Shaping a minibinder against a Bacteroides methyltransferase

The binder covers a surface of helices and loops on methylated-DNA--[protein]-cysteine S-methyltransferase from Bacteroides sp., where nonpolar side chains lie among positively charged ones. It is a 63-residue minibinder that meets this surface with two helices. All structures and binding effects here are computed rather than measured.

Target sequence: MRLSIPEPVYLHEFPTPWGATLMLADKCGRLALCDWTSSRHFGPHLSALSTERHHRITPLLSRTAAELSEYFDGQRRAFDIPLADASTPFMAKVRSALLTIPYGEQTTYKMLAALAGMPAGVRAVARGVALNPLSIIVPCHRVVGSDHSLTGYAGGLSVKEALLNLEAANRL

Starting binder: MTKEEKIKRFKKEYDKKLKEYDKIEDAYEKTGKWTEKERFKFFKKYLKFLDKAFKKYEKIKKE

The predicted pose of the binder on its target:
């Protein structure tokens, strides 16, 4: 079963020092996927979002690639990219909470659950974080355990640590 | 039941079910036995479950 996004969809792979991401834009010029190709959820996310796919760098994907380049260079702290709707009301709440975490800062899953309006649902919110289809741009890497352990990340813990270190170094 | 008691019961019930989903996913990922079709069906079921949990929590909050 497909999620409801406008088709056809357009794809562009963006390489980083820590692995490749795949970006997917809908025909309305909104970003629907930005995920590490190494993620365990990458295949399901891609299958859920598209049946007709074109490898074409669109204006939206070109802008996204440019903003990601600036981010990895330490020059960009916030993204100005239109995002496709979240798949469910739950995922929308998790996304909104994630987007409140400032560049170079971290929060806990407990605090994020409170921000998402589910303070008693920490485990459910943590799974919502893990299922985020818009890595980096929606900053799921900024959520850590209450003991500051990294606990998990779609691109792997070494990538999560690298993203956090990049942000800490450029926080000013 | 009080709102507080409903929330505690929600947490216990849904945390247990979430752990079951996690175990199923981990077991199949480890064995490589899932087809892409089966992975997608499980992924959709998991998203629906999380959204149902959210909706139930919202109902308790509004009471």
């Amino acid at each position: 079963m497909r999620l409801s996004i406008p088709e056809p969809v357009y794809l562009h792979e963006f390489p980083t020092p820590w692995g490749a991401t795949l970006m997917l834009a809908d025909k309305c010029g909104r970003l629907a996927l930005c995920d590490w190709t190494s993620s365990r959820h990458f295949g399901p996310h891609l299958s859920a979002l598209s049946t007709e796919r074109h490898h074409r760098i669109t204006p939206l994907l070109s802008r996204t690639a440019a903003e990601l380049s600036e981010y990895f260079d330490g020059q960009r702290r916030a993204f100005d990219i239109p995002l496709a709707d979240a798949s469910t009301p739950f995922m929308a709440k998790v996304r909104s909470a994630l987007l409140t975490i400032p560049y170079g800062e971290q929060t806990t899953y407990k605090m994020l659950a409170a921000l998402a309006g589910m303070p008693a649902g920490v485990r459910a919110v943590a799974r919502g974080v893990a299922l985020n289809p818009l890595s980096i741009i929606v900053p799921c890497h900024r959520v850590v355990g209450s003991d500051h352990s990294l606990t998990g990340y779609a691109g792997g813990l070494s990538v999560k640590e690298a993203l956090l270190n990049l942000e800490a170094a450029n926080r000013l | 039941m009080t709102k507080e008691e409903k929330i505690k019961r929600f947490k216990k019930e849904y945390d247990k079910k979430l752990k079951e989903y996690d175990k199923i996913e981990d077991a199949y990922e480890k064995t490589g036995k899932w087809t892409e079709k089966e992975r997608f069906k499980f992924f959709k079921k998991y998203l629906k479950f999380l959204d149902k949990a959210f909706k139930k929590y919202e109902k308790i909050k509004k009471e």

Each step mutates the baseline, meaning the best design so far, and is judged against it.

Problem 1. Evaluate the effect of Lys44→Leu on the binder's affinity for the target.

Solution. Predicted affinity increases. On the binder's second helix, lysine touches target Leu3, whereas leucine reaches both Met1 and Leu3. A nonpolar side chain probably suits these greasy neighbors better. Leu44 joins the baseline.

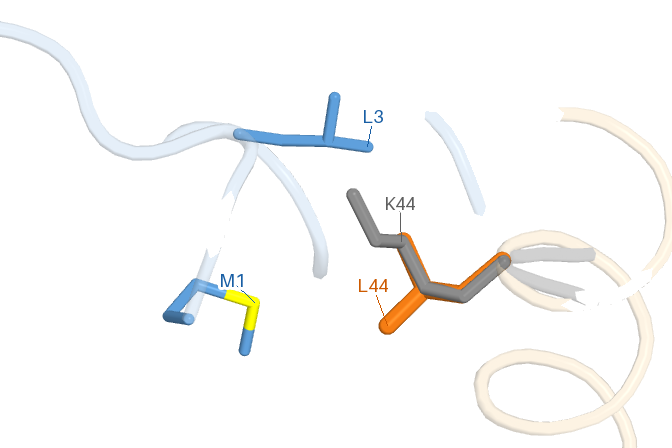
Lys44→Leu beside target Met1 and Leu3, with the old side chain gray, the new one orange and target residues blue. Each close-up shows one of several predicted models, with close polar atoms joined by dashes; only those that persist from model to model count as bonds in the text.

Problem 2. Does the Phe54→Met variant lose affinity for the target?

Solution. Yes, a large loss is predicted. The second-helix ring rests against target Pro89, Phe90, Lys93 and Met118; with methionine, the binder cannot be placed reliably. A flexible chain may be a poor substitute for a broad ring. Phe54 stays.

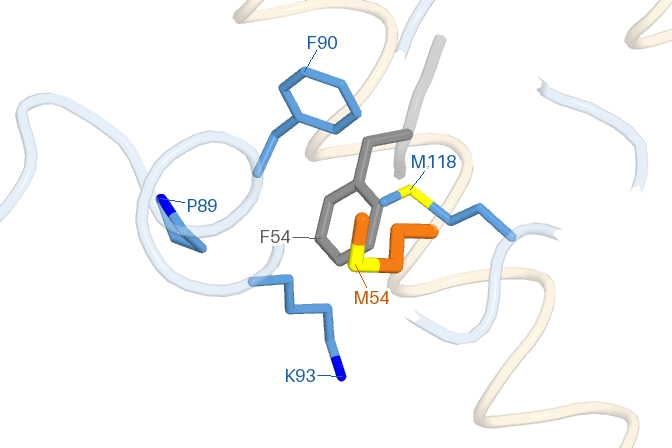
Phe54→Met with target Pro89, Phe90, Lys93 and Met118.

Problem 3. What is the expected affinity change for the Leu44→Lys/Phe54→Ser variant?

Solution. A large decrease. Lys44 keeps target Met1 but loses Leu3. Ser54 still touches target Phe90 and Met118 and hydrogen-bonds to Lys93, but loses Pro89. Binder Glu58 gains a salt bridge to target Lys93. The new polar contacts apparently cannot replace the lost packing, though this step does not separate the mutations. Both are dropped.

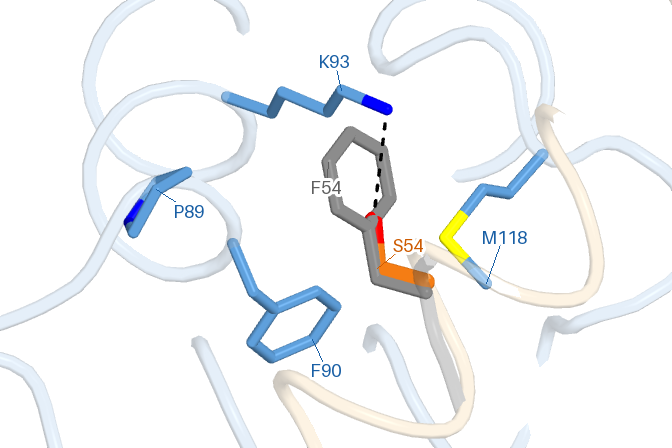
Phe54→Ser with target Pro89, Phe90, Lys93 and Met118.

Problem 4. Suppose Lys19→Arg were present. Would this design become a poorer binder?

Solution. No, it is predicted to be about as good as before. Either side chain on the first helix lies against target Arg123, so two positive charges remain close together. The baseline keeps lysine.

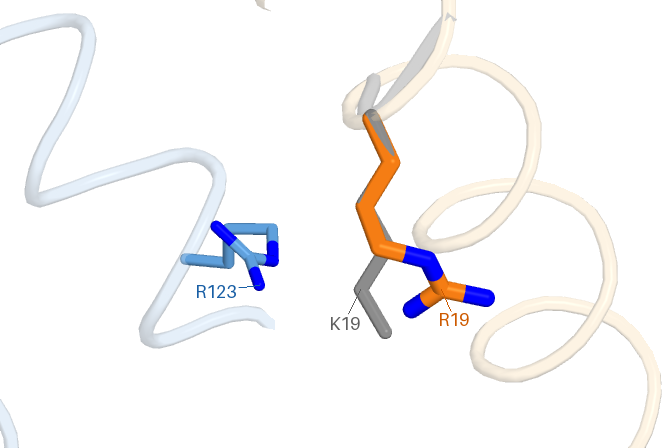
Lys19→Arg beside target Arg123.

Problem 5. How would Arg39→Asp/Phe54→Val change the binder's engagement with the target?

Solution. It greatly weakens modelled engagement. In the baseline, second-helix Arg39 hydrogen-bonds to the backbone of target Arg40 and touches Pro44, while Phe54 covers the patch around target Phe90. The variant has no dependable bound arrangement. Charge reversal, loss of the ring or both could be responsible, and neither mutation is kept.

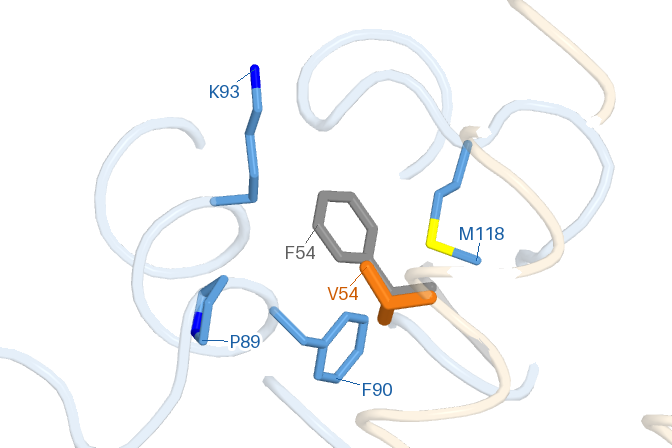
Phe54→Val, laid onto the baseline pose, with target Pro89, Phe90, Lys93 and Met118.

Problem 6. Would Ile7→Pro/Tyr57→Ile be a step backward for this binder?

Solution. Yes, predicted binding worsens sharply. First-helix Ile7 only grazes target Ala120, but second-helix Tyr57 lies along target Met118, Pro119 and Ala120 and hydrogen-bonds to the Ala120 backbone. The variant's placement is uncertain. Proline can disrupt a helix and isoleucine lacks a hydroxyl, so either may contribute. Both are discarded.

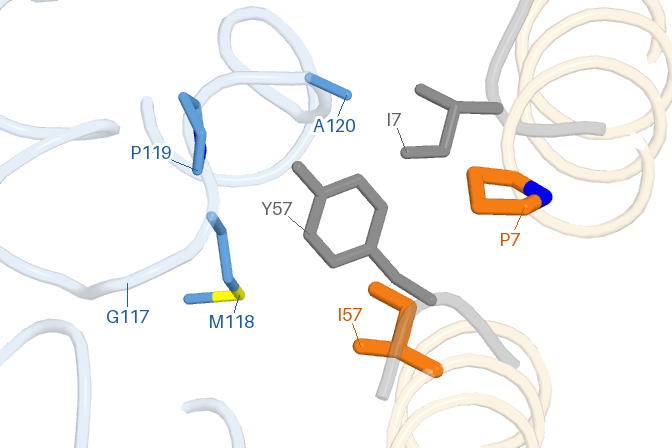
Ile7→Pro/Tyr57→Ile with target Gly117, Met118, Pro119 and Ala120.

Problem 7. Evaluate the effect of Glu29→Leu on affinity for the target.

Solution. Computed affinity decreases. Both side chains touch target Arg40 from the first helix, but leucine removes a negative charge that plausibly complements the arginine. Glu29 stays.

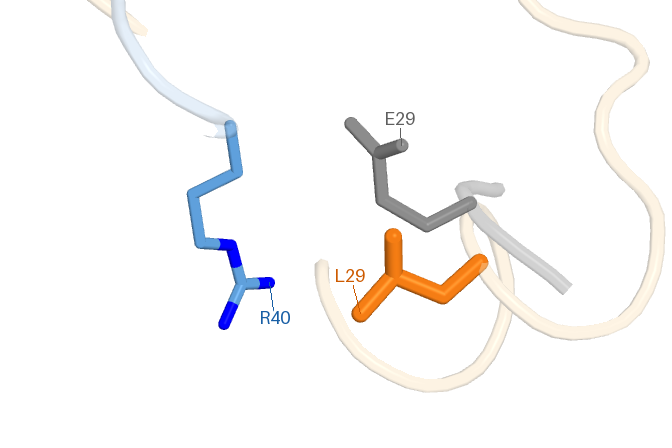
Glu29→Leu beside target Arg40.

Problem 8. Does the Asp22→Tyr variant lose affinity for the target?

Solution. Yes, predicted affinity falls steeply. First-helix Asp22 forms a salt bridge with target Arg127, and no convincing complex emerges with tyrosine. The lost charge pairing, the added bulk or both may explain this. The baseline keeps aspartate.

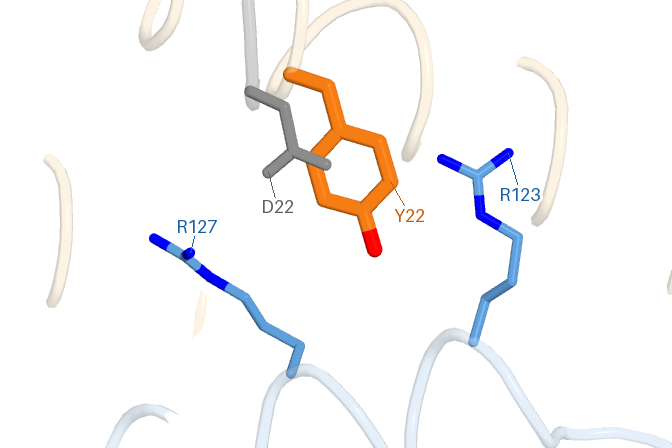
Asp22→Tyr with target Arg123 and Arg127.

Problem 9. What is the expected affinity change for the Glu25→Gln variant?

Solution. None to speak of. Glutamine rests against target Arg40 as the first-helix glutamate does, and binder Glu29 gains a salt bridge to that arginine, perhaps compensating for the missing charge. The mutation is not carried forward.

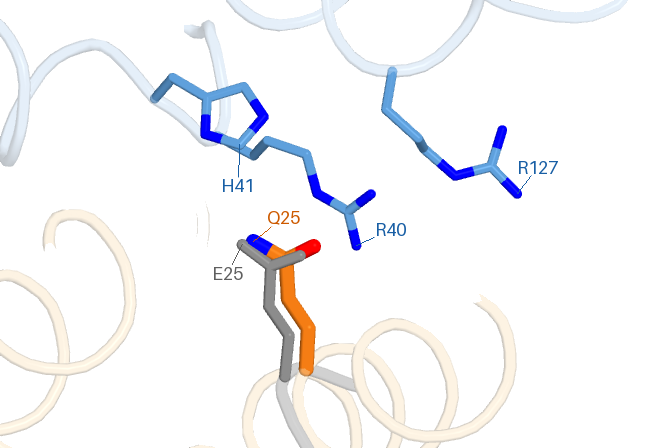
Glu25→Gln with target Arg40, His41 and Arg127.

Problem 10. Suppose Tyr57→Thr were present. Would this design become a poorer binder?

Solution. Yes, a poorer one is predicted. Threonine seems too short to reach the target's Met118 to Ala120 loop, and loses both the packing and the backbone hydrogen bond. Binder Lys11 picks up contact with target Ala120, apparently not enough to compensate. Tyr57 stays.

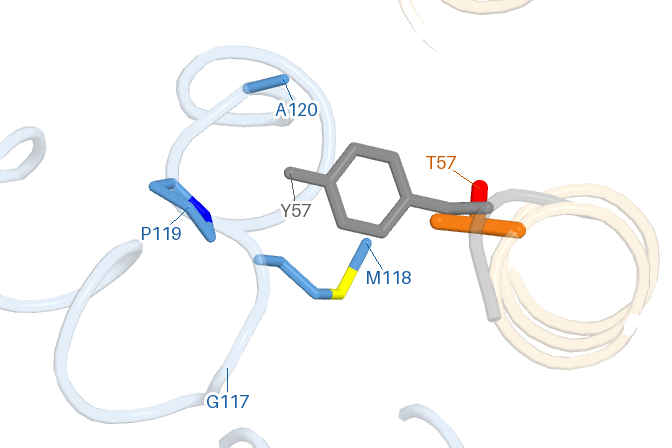
Tyr57→Thr with target Gly117, Met118, Pro119 and Ala120.

Problem 11. How would Tyr57→Gly change the binder's engagement with the target?

Solution. It weakens modelled engagement severely. Glycine keeps none of tyrosine's hold on the loop, and binder Glu25 also loses contact with target Arg40. Glycine's flexibility may additionally loosen the helix. The baseline is unchanged.

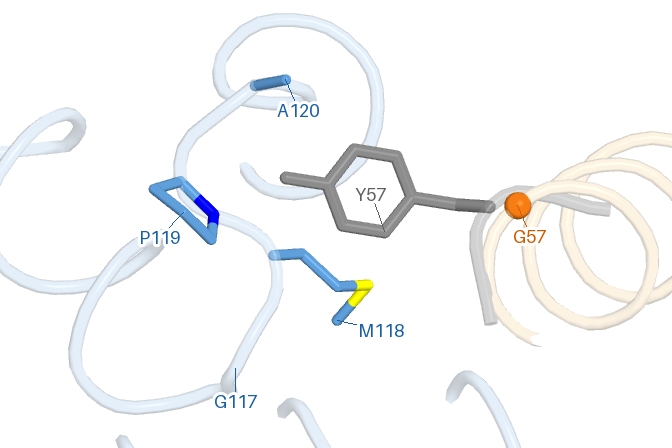
Tyr57→Gly with target Gly117, Met118, Pro119 and Ala120.

Problem 12. Would Leu47→Phe be a step backward for this binder?

Solution. Yes, computed binding is far worse. Leucine, midway along the second helix, nestles against target Leu3, Met91 and Leu131, whereas the variant cannot be positioned with confidence. Both residues are nonpolar, which suggests that the ring's size or shape is at fault. Leu47 stays.

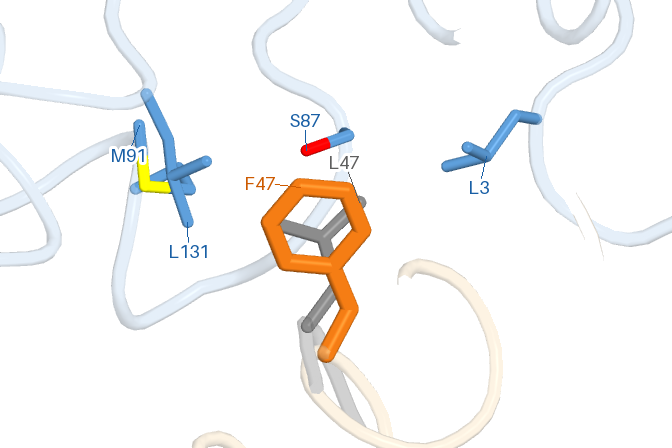
Leu47→Phe, laid onto the baseline pose, with target Leu3, Ser87, Met91 and Leu131.

Problem 13. Evaluate the effect of Arg39→Glu on affinity for the target.

Solution. Predicted affinity decreases greatly. Glutamate still touches target Pro44 and trades the hydrogen bond to the target Arg40 backbone for a salt bridge with its side chain. Meanwhile, binder Asp26 loses its own bridge to that arginine, so the new pairing may merely displace an existing one. Arg39 stays.

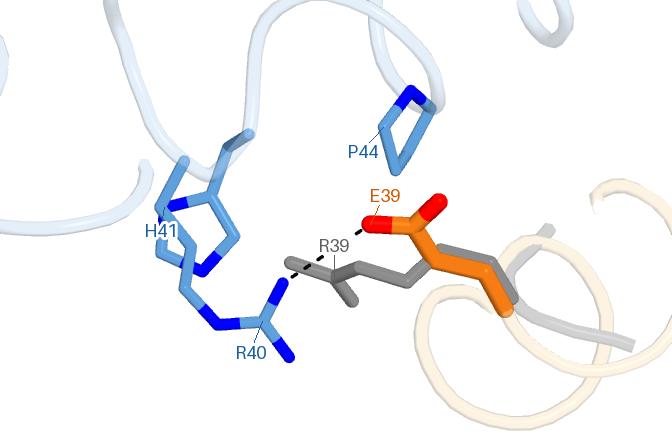
Arg39→Glu with target Arg40, His41 and Pro44.

Problem 14. Does the Tyr57→Phe variant lose affinity for the target?

Solution. Yes, the predicted loss is large. The ring still meets target Met118 and Ala120, but exchanges Pro119 for Gly121 and loses the hydrogen bond to the Ala120 backbone. Tyrosine's hydroxyl therefore seems important, although the contacts do not clearly explain why threonine costs less. The baseline keeps tyrosine.

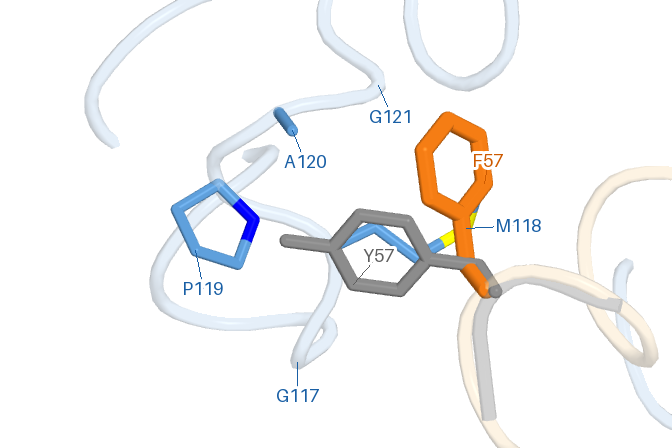
Tyr57→Phe with target Met118, Pro119, Ala120 and Gly121.

Problem 15. What is the expected affinity change for the Phe40→Leu/Asp51→Asn variant?

Solution. A large increase. Both second-helix positions keep their partners: residue 40 touches target Ser47 and Ala48, while residue 51 touches target Thr88 and Phe90 and hydrogen-bonds to the Phe90 backbone. These contacts do not explain the gain. Leucine may fit better, or a neutral amide may be easier to bury, but neither mutation can be credited alone. Both join the baseline.

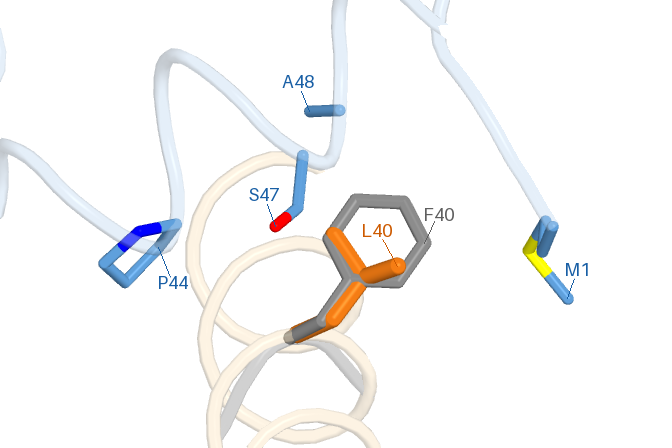
Phe40→Leu with target Met1, Pro44, Ser47 and Ala48.

Problem 16. Suppose Leu40→Ile/Leu50→Asp were present. Would this design become a poorer binder?

Solution. Yes, a much poorer one is predicted. In the baseline, Leu40 meets target Ser47 and Ala48, and second-helix Leu50 sits against target Phe90, Ala124 and Arg127. The variant yields no trustworthy complex. Burying a charge at position 50 could be costly, but isoleucine may contribute too. Both leucines stay.

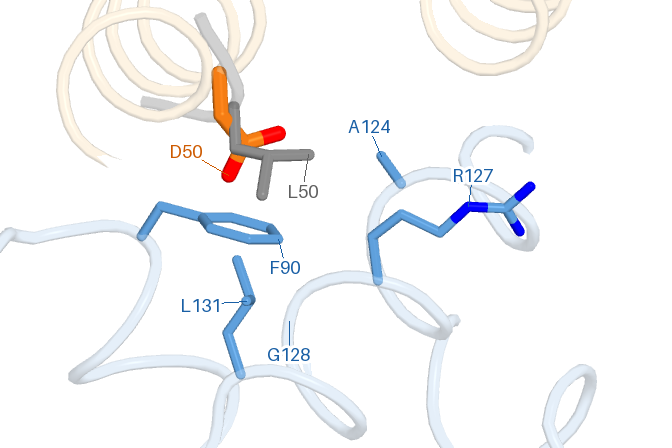
Leu50→Asp, laid onto the baseline pose, with target Phe90, Ala124, Arg127, Gly128 and Leu131.

Problem 17. How would Leu40→Met change the binder's engagement with the target?

Solution. It weakens predicted engagement. Methionine retains target Ser47 and Ala48 and even reaches Arg2, so lost contacts are not the explanation. Its more flexible chain may cost more to hold in place. Leu40 stays.

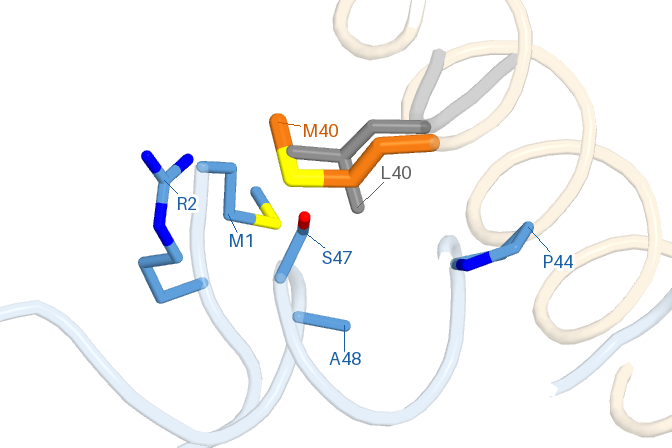
Leu40→Met with target Arg2, Ser47 and Ala48.

Problem 18. Would Lys11→Ser/Leu18→Ile be a step backward for this binder?

Solution. No, the prediction is more like standing still. On the first helix, Lys11 only brushes target Ala120, while serine rests against it and hydrogen-bonds to its backbone. Ile18 keeps leucine's contacts with target Arg123 and Ala124 and adds Arg127. The extra contacts bring no evident net benefit, and neither mutation is kept.

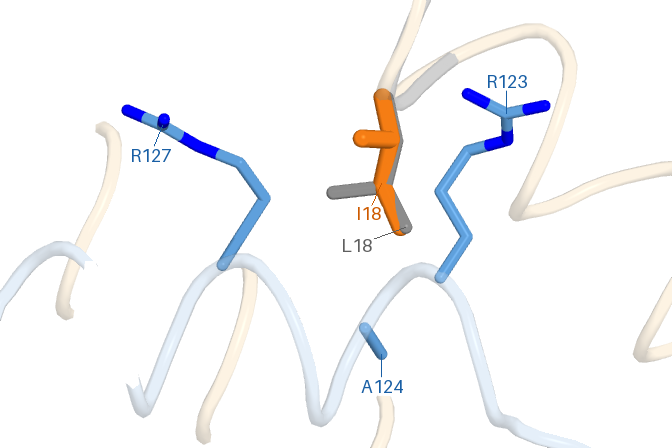
Leu18→Ile with target Arg123, Ala124 and Arg127.

The best design comes from step 15, carries Phe40→Leu/Lys44→Leu/Asp51→Asn, and is predicted to bind far better than the starting binder.

Final binder: MTKEEKIKRFKKEYDKKLKEYDKIEDAYEKTGKWTEKERLKFFLKYLKFLNKAFKKYEKIKKE

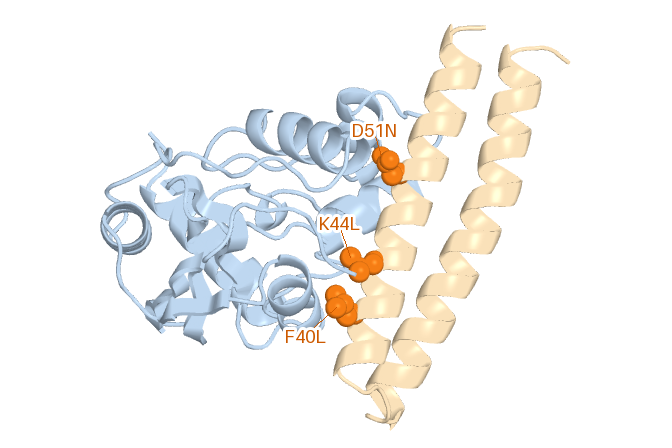
The whole final complex, with the target pale blue, the binder pale orange and side chains that differ from the start as orange spheres.

Against this target, the predictions favor a second helix with a closely fitted nonpolar face. That means Leu44 against target Met1 and Leu3, Leu47 against target Leu3 and Met91, and Leu50 and an aromatic Phe54 around target Phe90. Binder Phe43 also lies on this face, though it is untested. Leu40 and Asn51 are favored as a pair, and position 57 prefers tyrosine, which supplies both a ring for the target loop and a hydrogen bond to its Ala120 backbone.

On the first helix, the predictions favor acidic side chains facing target arginines: Asp22 at Arg127, and Asp26 and Glu29 near Arg40. Binder positions 11, 18, 19 and 25 tolerate the substitutions tried without benefiting. The changes to avoid are smaller side chains at 54 or 57, phenylalanine at 47, methionine at 40, uncharged bulk at 22 or 29, an acid in place of Arg39, and probably an acid at 50. An added contact does not by itself mean better predicted binding.